# Designing a Minibinder Against an IS66 Transposase Domain

The target is the transposase IS66 zinc-finger binding domain-containing protein from an unclassified Pseudovibrio.

Target sequence: MENRPVTLADLKELDAPVRAHCNNCQNADYVSTEGMPEDTIVIYIARKLRCSRCGSKDVTSRPCYQHMVPQHPQETSQR
Starting binder, the first working design: SESPKEAFYNFLDRKALRIVRLFRKAVKDGMSKSEAGKELLKEAEKYKKYIQFQDLIDALKRAAAND

Here is the predicted structure of the unmutated complex.
């Protein structure tokens, strides 16, 4: 049996956003996940996207871990 | 469907996620961010040619350099 894919629930735990990359024109941008179920598989988000610059459907969605090390006072004050 | 391609992308995403979780656990357990960054960078650099790992590698390098 396969490992389960990475989902929005996994990213919410890590406070990580989703980023889309167009393989045709190399444009990249963040993707709003507002209203998506938490069991949404991150790599499947791109199936419903088109590049806003060139209109290509050849888009890859991925987690963005640029801020994986927390630098936030909010998390320690969260009570 | 692109099952083989999707399986590989899922593998890359899961590997990166595991490394992020190991880093956070190591720091929570008392390891310095510098030590945790240096340790996990060794694993992450095995995948340095994949776009899925670029942000992670950059973040681990920043943590390792704080020493």

Everything said here about binding, structures and outcomes alike, comes from computation and not from measurement.

## Design 1: A63→L

Scored the A63→L variant; the predicted verdict is inconsequential. Position 63 lies in the binder's helix 3, where alanine only grazes the target's V69. Leucine is larger and packs against both M68 and V69 of the target, yet the added greasy contact seems to bring no predicted gain. The working design stays as it was.

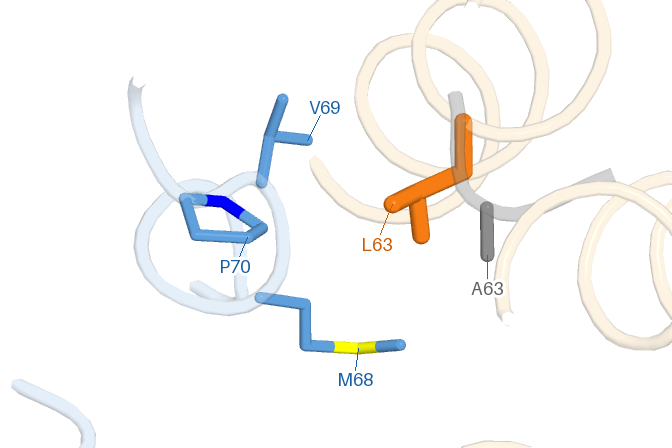
Binder A63→L beside the target's M68, V69 and P70, with the old side chain in gray, the new one in orange and the target's residues in blue. Only one of the repeated predictions is pictured each time, with dashes for its possible hydrogen bonds; the text counts only contacts that most of the models share.

## Design 2: A59→G

If the binder takes on A59→G, its engagement with the target will likely be preserved. A59, also in helix 3, packs on the target's M68. Glycine has no side chain to offer and makes only slight contact with Q66 and M68. Alanine's methyl group is small, which may be why losing it costs so little. The swap is not carried forward.

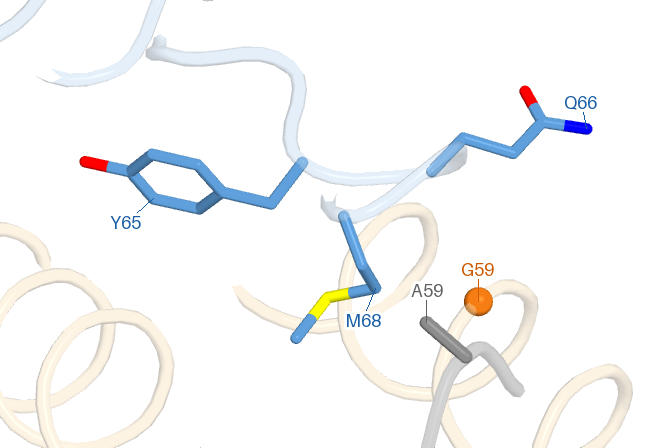
Binder A59→G beside the target's Y65, Q66 and M68.

## Design 3: L17→S and L56→V

Effect on predicted affinity, L17→S with L56→V: none expected. In helix 1, L17 packs on the target's V6, D10 and L14, while S17 merely brushes V6, L14 and Y65. In helix 3, position 56 shifts its packing from the target's M68 to Y65. The binder's D55 also loses its salt bridge with the target's R62. Elsewhere, the binder's R21 gains packing on L14, which may offset part of the loss, but the contacts don't fully explain the tie. The working design is unchanged.

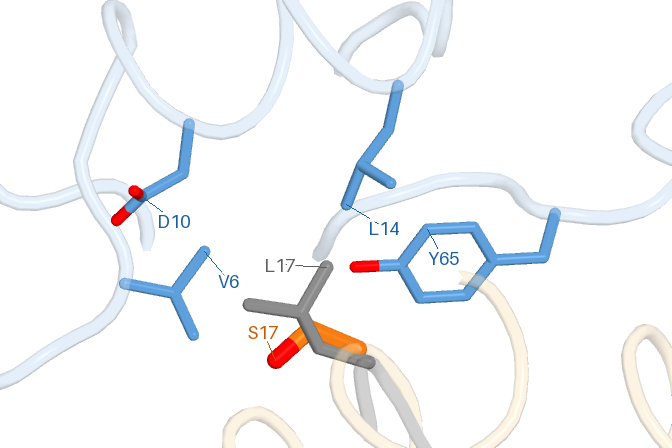
Binder L17→S beside the target's V6, D10, L14 and Y65.

## Design 4: E6→M and N10→P

Scored the variant with E6→M and N10→P; the predicted verdict is detrimental. Both positions are in helix 1. E6 packs on the target's Y44 and forms a salt bridge with R47; M6 holds no lasting contact. N10 packs on the target's P5 and I43, and P10 keeps only P5. Methionine has no charge to pair with R47, a likely part of the loss, though the two swaps can't be separated. Neither is kept.

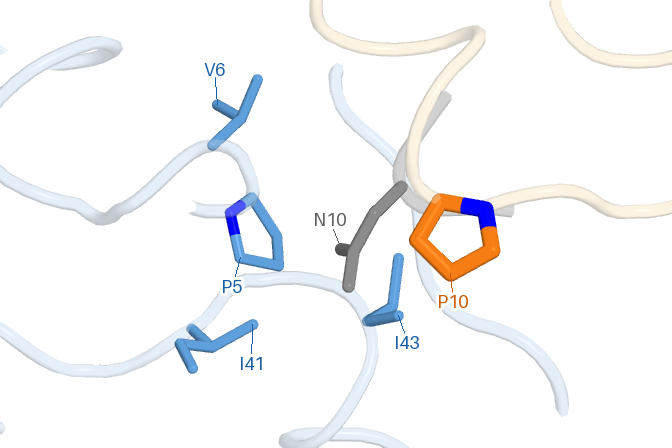
Binder N10→P beside the target's P5, V6, I41 and I43.

## Design 5: R21→P, K33→S and L60→R

If the binder takes on R21→P, K33→S and L60→R, its engagement with the target will likely be severely impaired. R21 in helix 1 bridges the target's D10 and E13, K33 in helix 2 skims V69 and P70, and L60 in helix 3 packs on M68. The variant has no reliable predicted placement, so its new contacts can't be read. Proline tends to disrupt helices, a plausible contributor here. The working design stands.

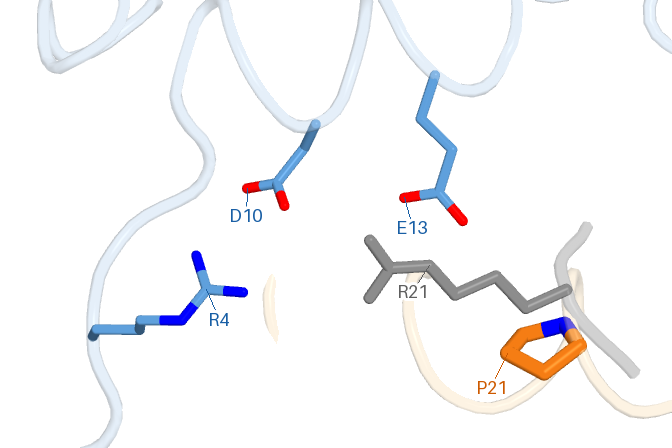
Binder R21→P, with the variant laid onto the earlier design's pose, beside the target's R4, D10 and E13.

## Design 6: L56→V

Effect on predicted affinity, L56→V: none expected. This is one of the two swaps from Design 3, now alone. Leucine packs on the target's M68, and the smaller valine packs on Y65 instead. Both side chains are greasy, so one hydrophobic contact probably stands in for the other. Leucine remains in the working design.

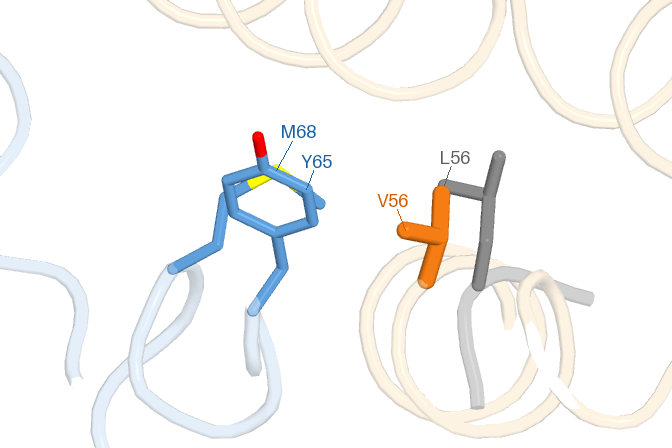
Binder L56→V beside the target's Y65 and M68.

## Design 7: F23→W

Scored the F23→W variant; the predicted verdict is inconsequential. F23, in helix 1, packs on the target's M68 and V69. Tryptophan keeps V69 but gives up M68. It is still a large aromatic side chain, which may be enough to hold the position's role. Phenylalanine stays.

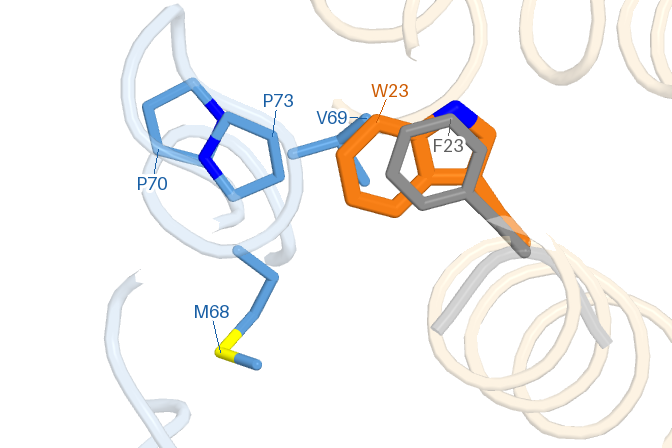
Binder F23→W beside the target's M68, V69, P70 and P73.

## Design 8: E6→M, R24→W and D55→I

If the binder takes on E6→M, R24→W and D55→I, its engagement with the target will likely be impaired. M6 packs on the target's I43 and Y44, but the salt bridge with R47 is gone. W24 leaves L14 for M68 and P70, and also hydrogen-bonds to M68's backbone. I55 keeps packing on Q66 but loses Y65 and the salt bridge with the target's R62. The new greasy contacts probably don't repay two lost charge pairs, though no single swap can be blamed. All three are dropped.

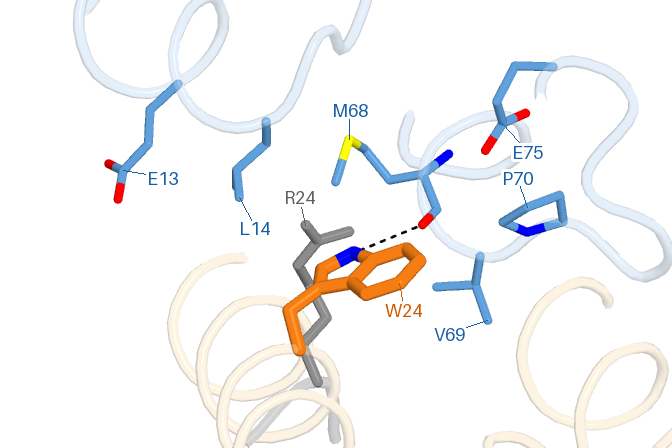
Binder R24→W beside the target's E13, L14, M68, V69, P70 and E75.

## Design 9: R21→A

Effect on predicted affinity, R21→A: detrimental. With only one swap, this result belongs to R21. The arginine forms salt bridges with the target's D10 and E13, despite sitting near the like-charged R4. Alanine has no lasting contact with the target. Losing a positive charge that faces two acids is the likely reason. The working design keeps R21.

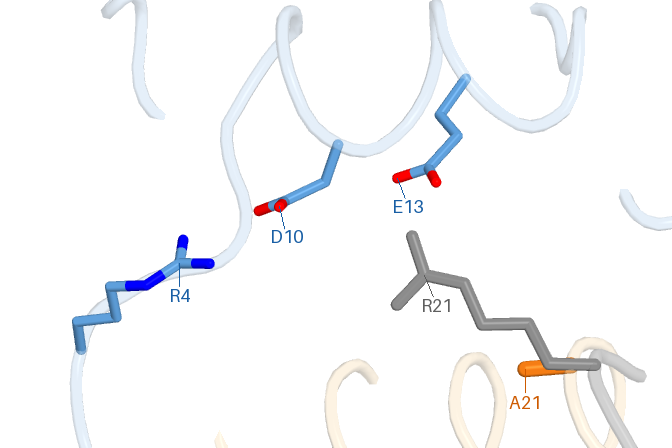
Binder R21→A beside the target's R4, D10 and E13.

## Design 10: F23→H and I51→L

Scored the variant with F23→H and I51→L; the predicted verdict is inconsequential. H23 still packs on the target's M68 but loses V69. In helix 3, position 51 moves from the target's R62 to H21. Each swap keeps some packing, which may explain the even result. Neither is carried forward.

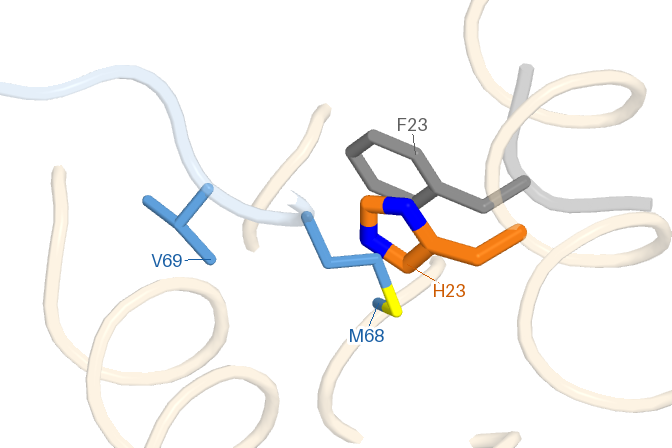
Binder F23→H beside the target's M68 and V69.

## Design 11: K33→R

If the binder takes on K33→R, its engagement with the target will likely be preserved. In helix 2, K33 has only faint contact with the target's V69 and P70, and R33 has only faint contact with V69. The positive charge is kept at a position that seems to matter little. Lysine stays.

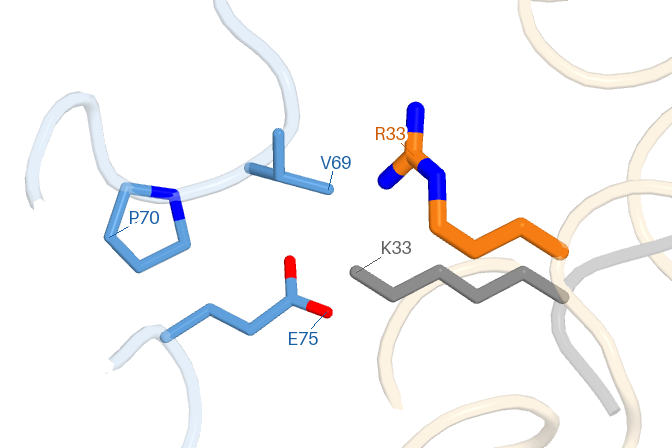
Binder K33→R beside the target's V69, P70 and E75.

## Design 12: L60→M

Effect on predicted affinity, L60→M: none expected. Both side chains pack on the target's M68 from helix 3. They are similar in size and equally greasy, so a tie is unsurprising. The working design keeps leucine.

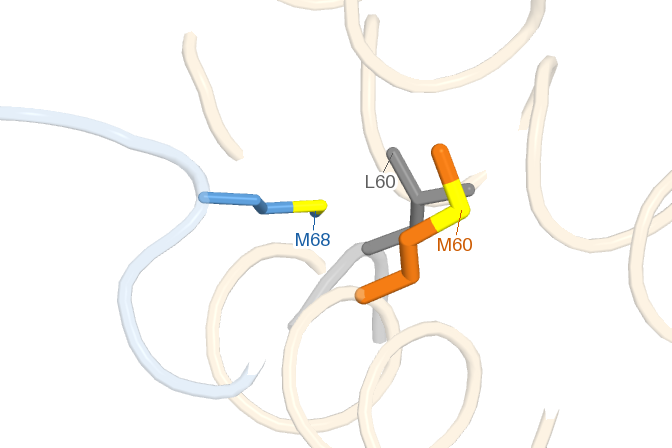
Binder L60→M beside the target's M68.

## Design 13: K5→R and D13→N

Scored the variant with K5→R and D13→N; the predicted verdict is beneficial. Both positions are in helix 1. K5 has no lasting contact with the target, whereas R5 forms a salt bridge with D58. N13 packs on the target's V6 and P63 just as D13 did, without the negative charge. The new charge pair is a likely contributor, but the swaps were not tested apart. Both enter the working design.

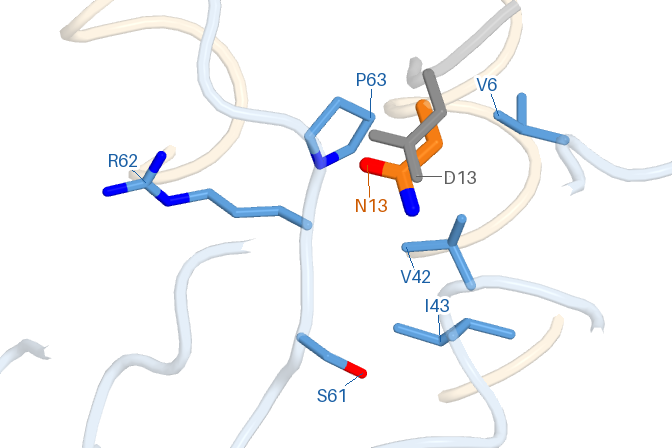
Binder D13→N beside the target's V6, V42, I43, S61, R62 and P63.

## Design 14: R24→Q and Q52→N

If the binder takes on R24→Q and Q52→N, its engagement with the target will likely be impaired. R24 packs on the target's L14, which Q24 scarcely reaches. In helix 3, Q52 packs on the target's R62, and N52 makes only light contact. Both new side chains are shorter, which probably weakens the packing. The working design, with R5 and N13, is kept.

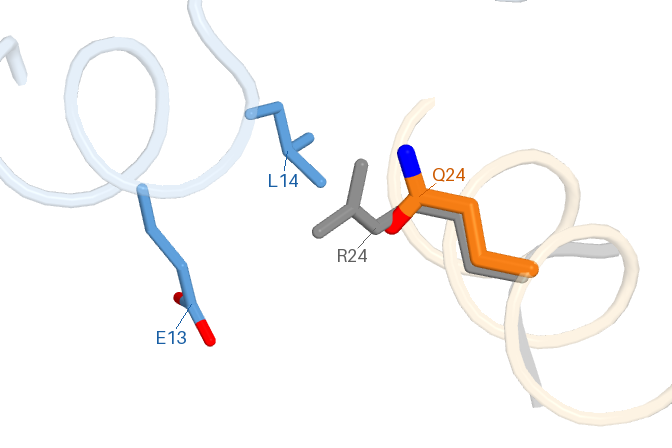
Binder R24→Q beside the target's E13 and L14.

## Design 15: Y9→S, L17→P and R24→D

Effect on predicted affinity, Y9→S with L17→P and R24→D: strongly detrimental. All three sit in helix 1. Y9 packs on the target's I43 and T60, L17 on V6, D10 and L14, and R24 on L14. The model finds no trustworthy placement for the variant, so no new contacts can be compared. A helix-breaking proline may be part of the problem. None of the three is kept.

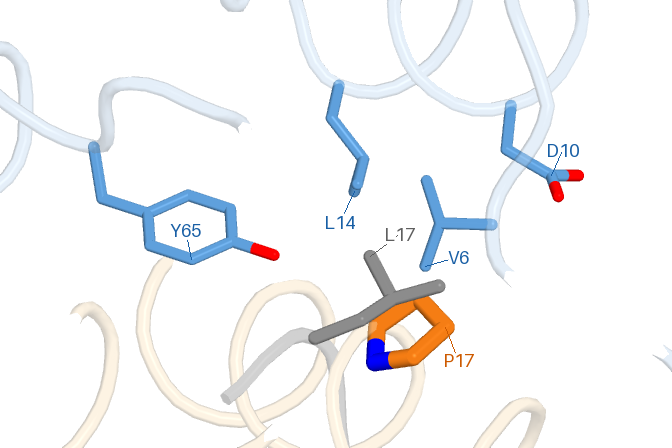
Binder L17→P beside the target's V6, D10, L14 and Y65.

## Design 16: F23→H, L60→R and A63→F

Scored the variant with F23→H, L60→R and A63→F; the predicted verdict is detrimental. F63 reaches the target's P70, H72 and P73, but H23 only touches M68 and P70 lightly, and R60 loses the packing on M68 that L60 had. A charged arginine probably suits that greasy contact poorly, though the three effects are mixed. The working design is unchanged.

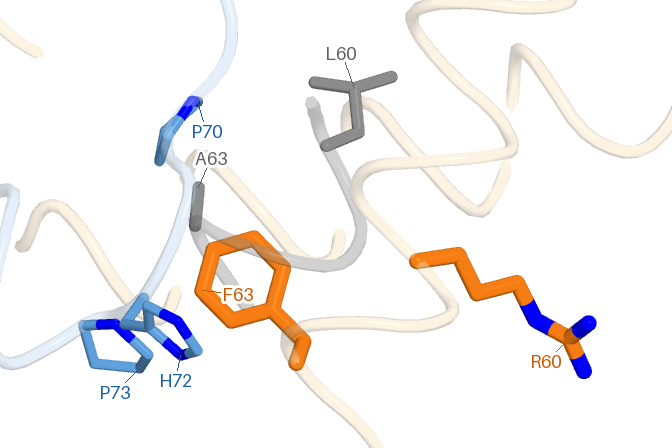
Binder A63→F and L60→R, with the old binder laid onto the new pose, beside the target's P70, H72 and P73.

## Design 17: E2→M

If the binder takes on E2→M, its engagement with the target will likely be enhanced. E2, in the loop before helix 1, hydrogen-bonds to the target's Y44 and packs on it. M2 gives up that bond and packs on P5, I43 and Y44. A greasy side chain probably suits this mostly hydrophobic group better than a charged one. M2 joins the working design.

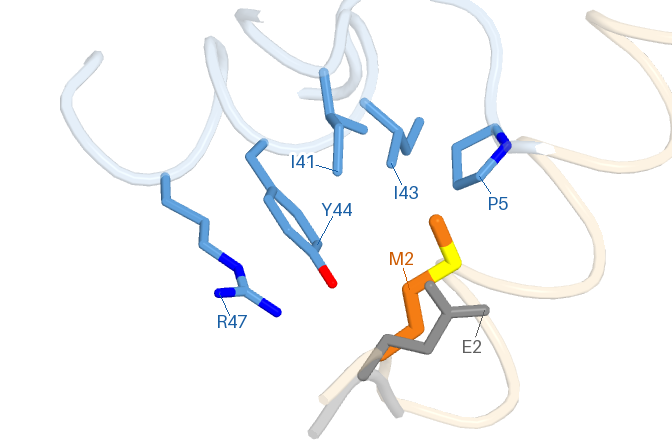
Binder E2→M beside the target's P5, I41, I43, Y44 and R47.

## Design 18: A16→S, V20→A and K49→N

Effect on predicted affinity, A16→S with V20→A and K49→N: beneficial. In helix 1, S16 keeps A16's packing on the target's Y65 and adds a hydrogen bond to it. A20 retains Y65 but loses L14 and M68. Position 49, in a loop, has no lasting contact either way. The polar serine may help, but the three swaps came together and none can take the credit. All are carried forward.

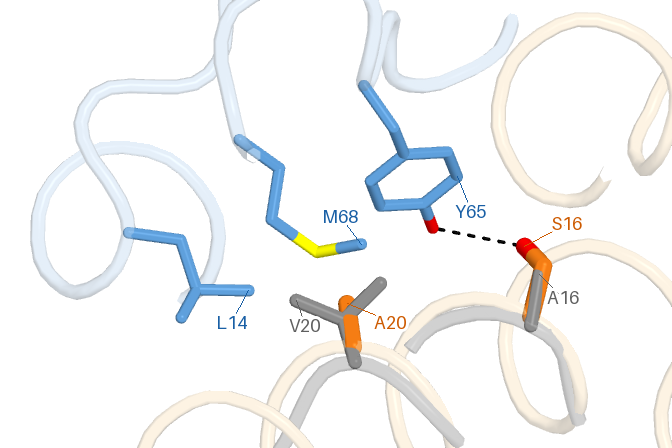
Binder V20→A and A16→S beside the target's L14, Y65 and M68.

## The final design

This last working design is the best overall, with a far stronger predicted interaction than the start. It carries E2→M, K5→R, D13→N, A16→S, V20→A and K49→N.

Final binder: SMSPREAFYNFLNRKSLRIARLFRKAVKDGMSKSEAGKELLKEAEKYKNYIQFQDLIDALKRAAAND

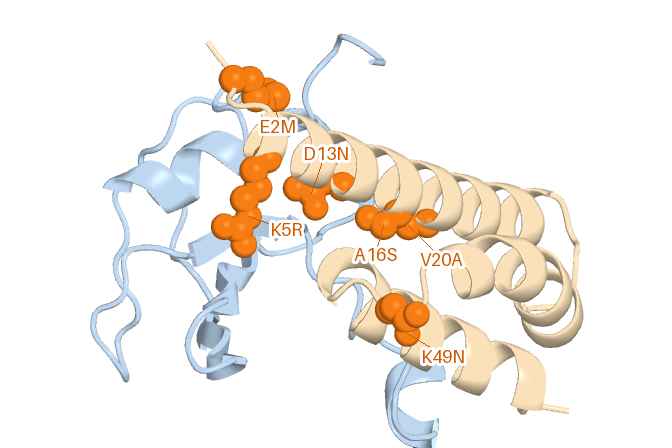
The whole final complex, with the target in pale blue, the binder in pale orange and the side chains that differ from the start as orange spheres.

## What this target wants from a binder

The predictions favor a helix 1 that matches charge with charge. R21 is the clearest case: alanine alone weakens the predicted binding, so the target's D10 and E13 want a positive partner. R24 also looks worth keeping, since every design that changes it does worse, though always alongside other swaps. With the same caution, E6 suits the target's R47, D55 suits the target's R62, and R5 suits D58.

At the start of the binder, the target's P5, I43 and Y44 favor a greasy side chain such as M2, a swap that helps by itself. Near Y65, small residues at 16 and 20 fit the best design, with S16 adding a polar contact.

Around the target's M68 and V69, the predictions favor hydrophobic packing but are forgiving about its shape. Position 23 accepts tryptophan, position 56 valine and position 60 methionine. Enlarging A63 to leucine gains nothing. Arginine at 60 appears only in losing combinations and is best avoided.

Proline inside helix 1 is the other thing to avoid: at 10, 17 and 21 it appears only in designs predicted to do worse, though never alone. Position 17 remains uncertain, because serine there, paired with L56→V, costs nothing.